Designing a nanobody against an amidohydrolase

The target is an amidohydrolase from Bacteria candidate phyla.

Target sequence, possibly a single domain: MIYLLINAVVHTHDDSLPIAQALAVRDGRIVEVGGSDEILWLREDDYEVIDLDGRTVVPVSGMLAPGKPANFNVLDGENTVEAWLEGVRRMVRP

Starting nanobody, numbered sequentially along the chain: EVQLVESGGGLVQAGGSLRLSCVASGIDVSKRFLAWYRQPPGNERDWVATIFKGNTYYADSVKGRFTVSRDNAKNTLYLQMNSLEPEDTATYYCWDINTKIWGQGTLVTVSS

This is the structural model for those sequences.
């Protein structure tokens, strides 16, 4: 299962690409960070597309880059609405 | 075919202002995730600013001095640069994250 999170504002904390639009997650790790079109090409036989509708993605710690653990929060405004730890998605109740 | 063409660079004294333009063809700037990068002489490209869905993001070194905007009717991305410093001397590029297309660049030289 590969997760394709698109249409986001991704704060990578990676100086080479500090702000991105999308990321792909597989096996608890980030596969790629980039544009939504690019990430959508990473579809495998078993995939899910998650349209984040302009929401912000921020790392829990470190950076969001290929090979790094998929540890990040999804924000709607100031509120965390999802938490991803080791690629496991958890919806956060208000 | 996607093309991005930067213009508006030149020589300016410290404290001055310039406005850079990036005219796009083959993409619609109103819908794209677009960025400005710059490459100082002898150095690697550095991120400057990004615009997506009406929101703008800036590198700390340019916050408060640079403003990204767009004119959808002209399919053009702008970078307004105020209070220029010699450290802002670089070739400036616009970039589309989805196609990974870079423009040809426009040189900005800030003299002390």

All structures and binding effects here are computed predictions, not measurements.

1. Problem: Does the nanobody bind the target better with F33V+T50I? Solution: No, it is predicted to bind worse. Originally, Phe33 in CDR1 covers the target's Ile19, Ala20 and Gln21, and Thr50 in CDR2 touches Ile19. The mutant has no reliable placement. Valine may cover too little, or isoleucine may crowd its neighbours. The starting design stays.

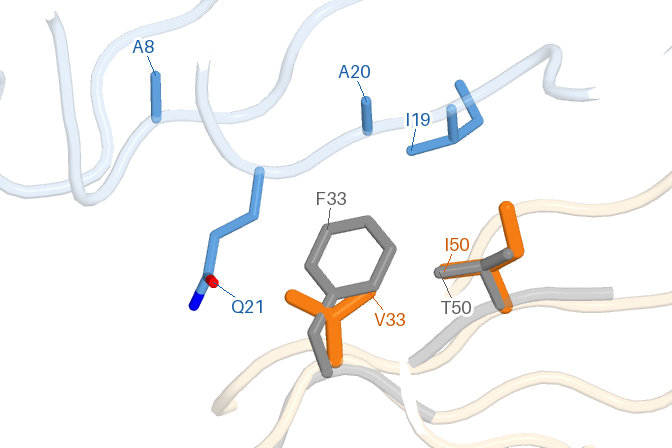
F33V+T50I overlaid on the earlier pose near target Ile19, Ala20 and Gln21, with old side chains gray, new ones orange and target residues blue. The close-ups each come from a single predicted structure, whose polar contacts are dashed; the description keeps to bonds found in a majority of the models.

2. Problem: Does F52W+Y57V lose or gain affinity relative to the start? Solution: It gains a great deal of predicted affinity. In CDR2, Phe52 touches target Gln21, whereas the larger Trp52 lies against Asn7, Ala8 and Val9 and hydrogen-bonds to Asn7's backbone. Binder position 57 trades target Val9 for His11 and Ile19, and binder Asn55 gains a hydrogen bond to target Gly54's backbone. Tryptophan's broad ring and NH donor plausibly help, though either substitution could contribute. Both are carried forward.

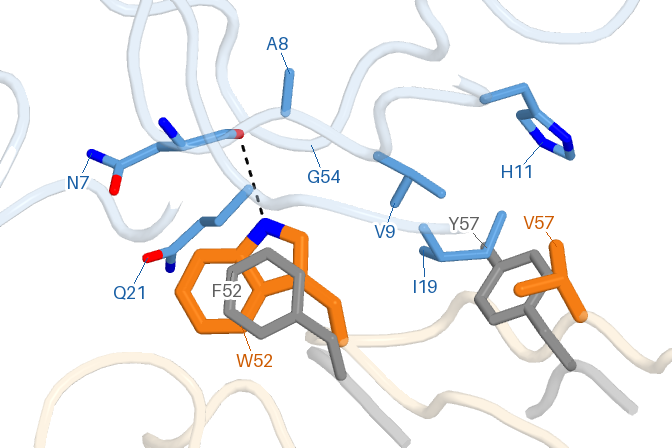
F52W+Y57V with target Asn7, Ala8, Val9, His11 and Ile19.

3. Problem: Does binding get worse or better with W52M+I97W? Solution: Far worse, the prediction says, and no dependable pose emerges. Methionine lacks the ring and donor that binder Trp52 offers target Asn7. In CDR3, Ile97 sits against target Ala20, Gly34 and Gly35, close to the backbone, where tryptophan may be too bulky. Neither substitution is kept.

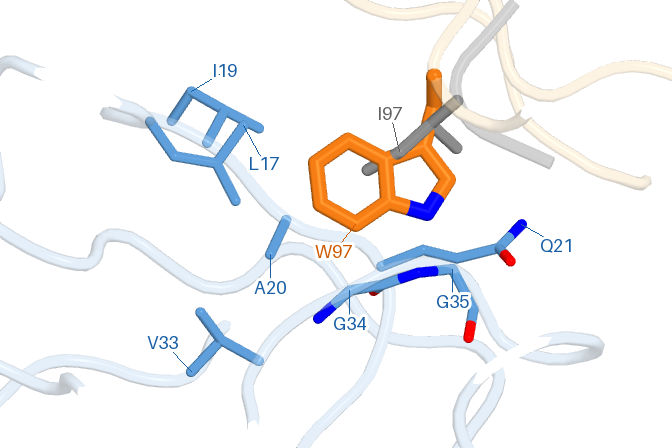
I97W beside target Ala20, Gly34 and Gly35.

4. Problem: How would T50W+V57G change the interaction? Solution: It is expected to weaken it greatly. Binder Thr50 and Val57 both touch target Ile19, and Val57 also meets His11. The mutant cannot be placed with confidence, but tryptophan could overfill this spot, while glycine removes a hydrophobic side chain and may loosen CDR2. The best design so far stands.

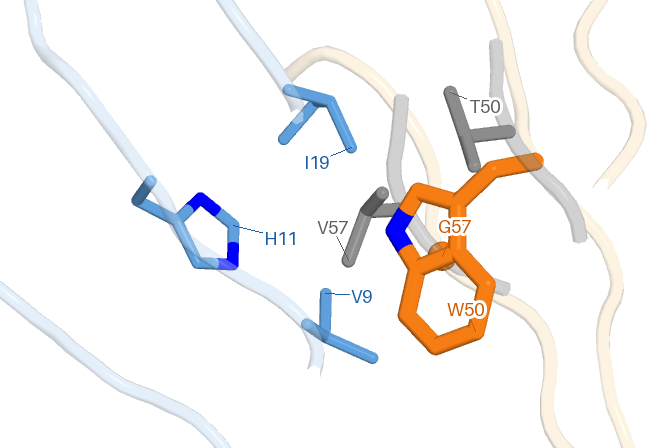
T50W+V57G near target Val9, His11 and Ile19.

5. Problem: Does the nanobody bind better with K53S+N55Q? Solution: Yes, predicted binding improves. In CDR2, Lys53 gives up a salt bridge to target Asp53, and Asn55 its contacts with target Val9 and Gly54. Neither replacement finds a steady partner. Elsewhere, binder Tyr37 gains a hydrogen bond to target Ser16's backbone, binder Lys100 settles against target Glu38, and binder Trp52 exchanges target Asn7 for Ile19, which binder Trp47 releases. These shifts do not clearly explain the gain. Both substitutions are carried forward.

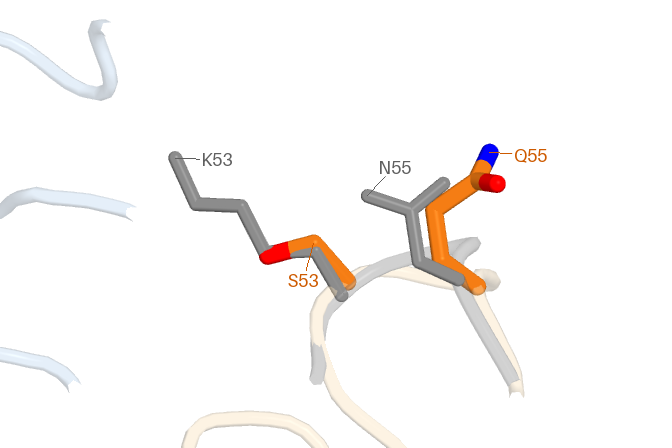
K53S+N55Q with the earlier binder overlaid on the new pose and no target residue near enough to draw.

6. Problem: Does W52F+I97Q lose or gain affinity against the best design so far? Solution: Predicted affinity drops sharply. Binder Phe52 still touches target Val9 and Ile19, as tryptophan does. Binder Gln97 keeps target Ala20 and Gly34, loses Gly35, and hydrogen-bonds to the backbone of Ile19 and Gln21. The contacts alone do not account for so large a loss, though the smaller ring or a buried amide might. The pair is dropped.

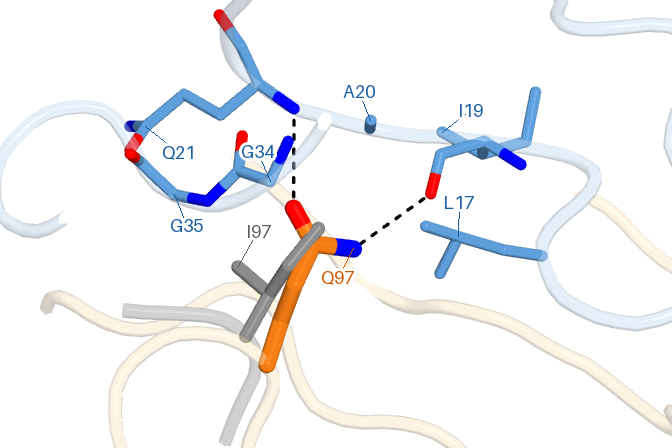
I97Q with target Ile19, Ala20, Gln21 and Gly34.

7. Problem: Is binding worse or better with G54D+I97Q? Solution: Most likely neither, as the prediction is about the same. Binder position 54 has no steady target contact before or after. Gln97 again bonds to the backbone of target Ile19 and Gln21, while binder Asn98 loses its hydrogen bond to Gln21. Glutamine therefore seems tolerable, which casts suspicion on W52F in the previous mutant, unless Asp54 compensates here. The best design so far is unchanged.

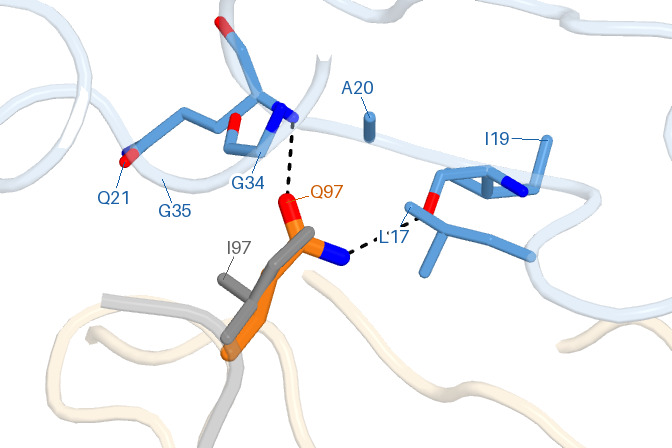
I97Q among target Leu17, Ile19, Gln21 and Gly35.

8. Problem: What would F33Y+I97D do to the interaction? Solution: It would greatly weaken it, according to the model, leaving no trustworthy pose. Tyrosine adds a hydroxyl where binder Phe33 meets target Ile19, Ala20 and Gln21. Aspartate puts a charge where binder Ile97 covers target Ala20, Gly34 and Gly35, near the acidic Asp37 and Glu38. Burying either group could be costly, and neither is kept.

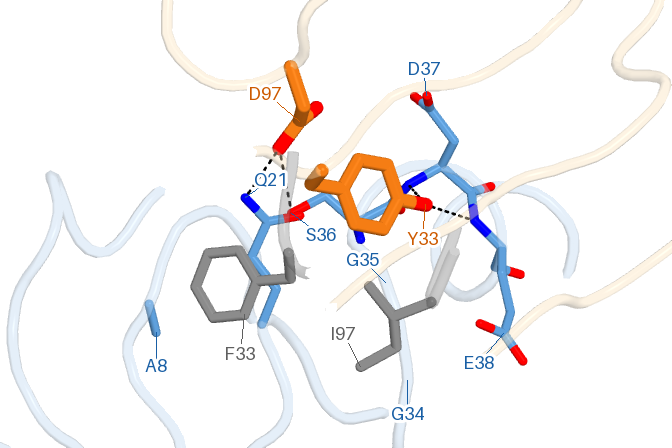
F33Y+I97D near target Gln21, Gly35, Asp37 and Glu38.

9. Problem: Is the target bound better with F33M+I97T? Solution: No, computed binding is far worse, and the mutant's position is uncertain. Flexible methionine replaces the flat ring over target Ile19 to Gln21, and threonine offers Ala20, Gly34 and Gly35 less nonpolar surface than isoleucine. Both changes may erode the hydrophobic fit, and both are discarded.

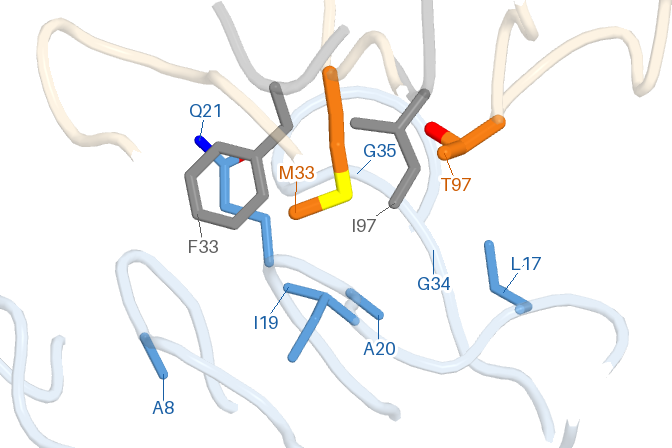
F33M+I97T with target Ile19, Ala20, Gln21 and Gly34.

10. Problem: Is affinity lost or gained with T50I+I97V? Solution: Much is lost in the prediction. With no convincing pose, the cause is unclear. Isoleucine removes binder Thr50's hydroxyl and adds bulk beside target Ile19, while valine shortens the side chain facing target Ala20, Gly34 and Gly35. Such modest changes may upset a close fit. Neither is adopted.

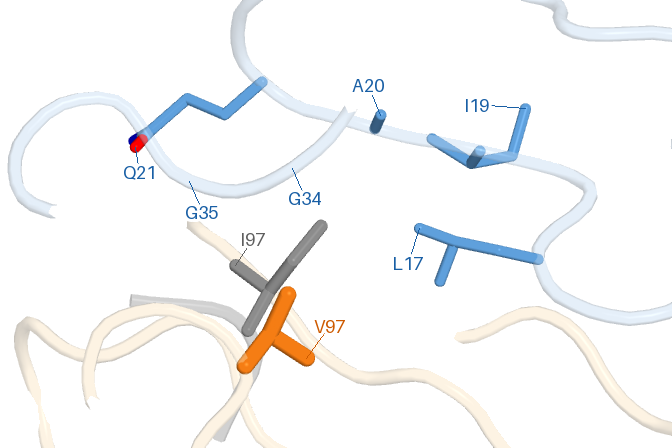
I97V beside target Ala20, Gly34 and Gly35.

11. Problem: Does binding worsen or improve with T50F+I97Y? Solution: Modelled binding worsens greatly, and the pose shifts. Binder Phe50 reaches target Pro18 as well as Ile19. Binder Tyr97 leaves target Ala20 and Gly35, touching Leu17, Gly34 and Glu38 and hydrogen-bonding to Val33's backbone. Meanwhile, binder Phe33 trades target Ile19 and Gln21 for Gly35, and binder Tyr37 loses its hydrogen bond. The rings seem to win contacts by displacing a better arrangement, and they are not retained.

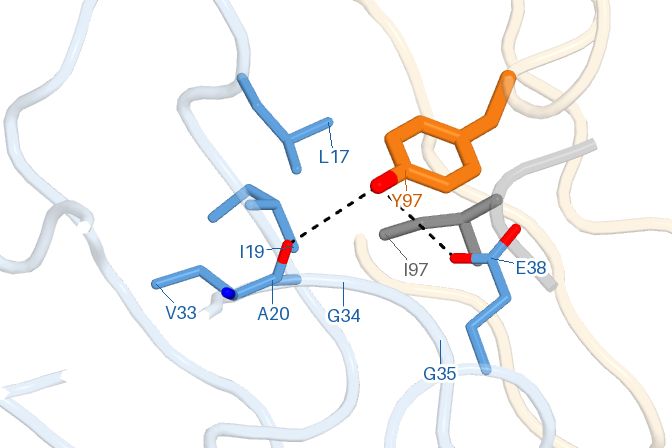
I97Y with target Leu17, Val33, Gly34 and Glu38.

12. Problem: How would W52F+I97V affect the interaction? Solution: It is predicted to weaken it severely. Binder Phe52 keeps target Val9 and Ile19, but Val97 only grazes the patch that isoleucine covers. Binder Phe33 picks up target Val9, and binder Asn98 loses its hydrogen bond to target Gln21. Both replacements are smaller, so looser packing is a reasonable guess. Trp52 and Ile97 stay.

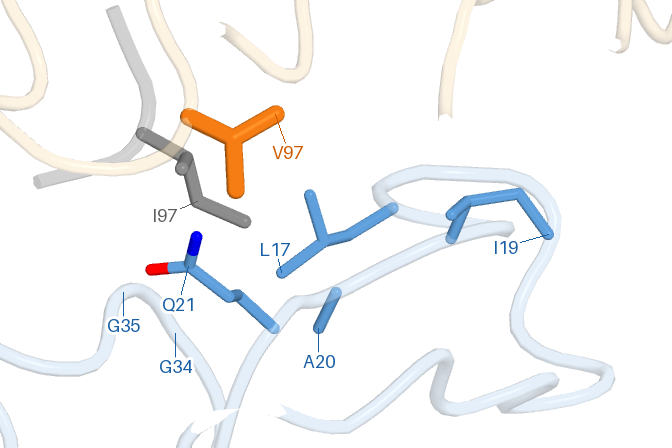
I97V near target Ile19, Ala20, Gln21 and Gly35.

13. Problem: Does F33N+N98L make the nanobody bind better? Solution: No, expected binding is far worse, with no reliable pose. In CDR3, Asn98 hydrogen-bonds to target Gln21 and the backbone of Ser36 and Asp37, which leucine's side chain cannot do. Asparagine at binder position 33 removes the ring over target Ile19 to Gln21. Either loss could matter, and the pair is dropped.

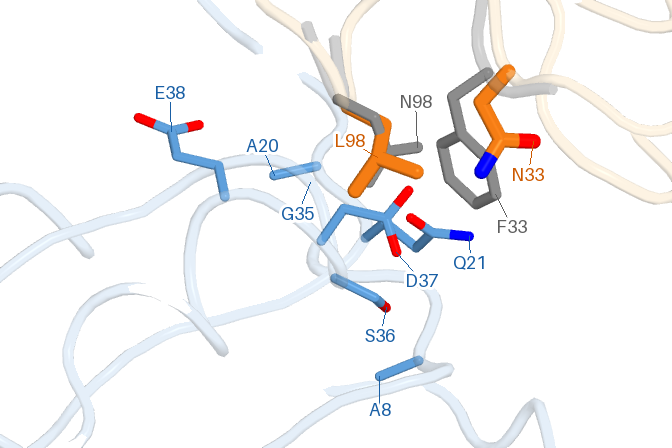
F33N+N98L overlaid on the earlier pose near target Ala20, Gln21, Ser36 and Asp37.

14. Problem: Does S53R+G54D lose or gain affinity against the best design so far? Solution: It gains predicted affinity. Where binder Ser53 has no steady partner, Arg53 forms a salt bridge with target Asp53 and hydrogen-bonds to its backbone. Binder Asp54, like glycine, makes no lasting contact. Binder Gln55 now bonds to target Gly54's backbone, and binder Trp47 and Val57 take over target Ile19 from Trp52, while the contacts that binder Tyr37 and Lys100 gain in mutant 5 disappear. Arginine is the likelier contributor, though it is not tested alone. Since mutant 5 improves while losing lysine's salt bridge, reach and hydrogen bonding may matter more than charge. Both substitutions are carried forward.

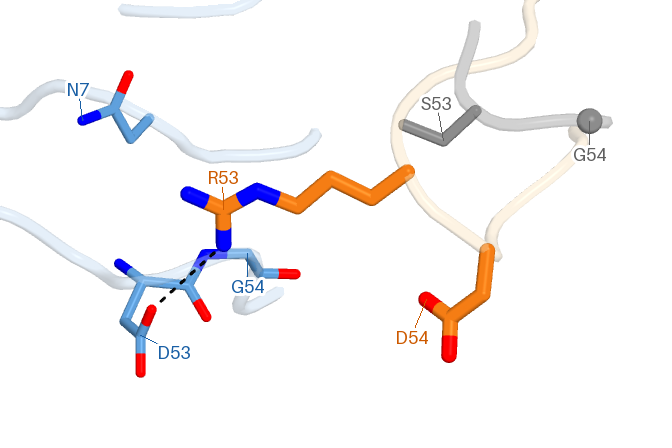
S53R+G54D with target Asn7, Asp53 and Gly54.

15. Problem: Does binding get worse or better with R53H+I97K? Solution: Far worse, by prediction, and the mutant cannot be placed reliably. Histidine is shorter than arginine and mostly neutral, so it probably engages target Asp53 less well. Lysine brings a charge to the uncharged patch at target Ala20, Gly34 and Gly35. Neither is kept.

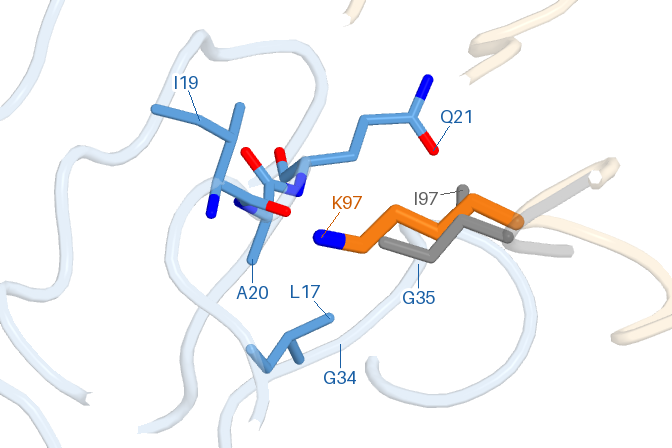
I97K overlaid on the earlier pose beside target Ala20, Gly34 and Gly35.

16. Problem: How would R32F+T50D change the interaction? Solution: It would greatly weaken the modelled interaction, leaving no credible pose. Arg32 in CDR1, initially salt-bridged to target Asp37, only brushes it in the best design so far. Replacing binder Thr50 with a charge against hydrophobic target Ile19 thus seems the likelier cause, although the effects are not separated. Both are discarded.

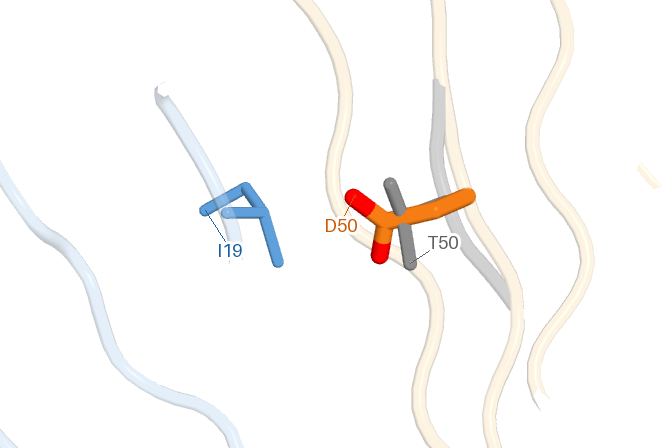
T50D overlaid on the earlier pose beside target Ile19.

The best design overall is mutant 14, carrying F52W+K53R+G54D+N55Q+Y57V relative to the start. It is predicted to bind far better than the starting nanobody, with moderate confidence in its modelled interface.

Final sequence: EVQLVESGGGLVQAGGSLRLSCVASGIDVSKRFLAWYRQPPGNERDWVATIWRDQTVYADSVKGRFTVSRDNAKNTLYLQMNSLEPEDTATYYCWDINTKIWGQGTLVTVSS

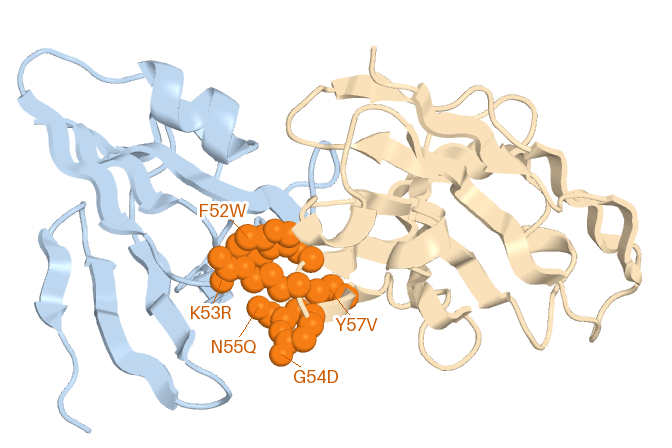
The whole final complex, with the target pale blue, the binder pale orange and side chains that differ from the start as orange spheres.

The predictions favor a binder that covers the target's Leu17 to Gln21 stretch with well-fitted, mostly hydrophobic side chains: aromatic Phe33, Trp47 and Trp95, small Thr50 and Val57, and Ile97, which also spans target Gly34 and Gly35. They favor a broad tryptophan at binder position 52, against target Asn7 to Val9. Around this core they favor polar partners: binder Arg53 for target Asp53, Gln55 for the target's Gly54 backbone, Asn98 for target Gln21 and the backbone of Ser36 and Asp37, and Lys100 for target Glu38.

They disfavor mutants that replace binder Phe33, shrink Trp52, enlarge or charge Thr50, or remove Asn98's amide. Aromatic, charged or shorter residues at position 97 also appear only in poorer mutants, with glutamine alone looking tolerable. Because every substitution is tested in a pair, these preferences for individual positions remain inferences.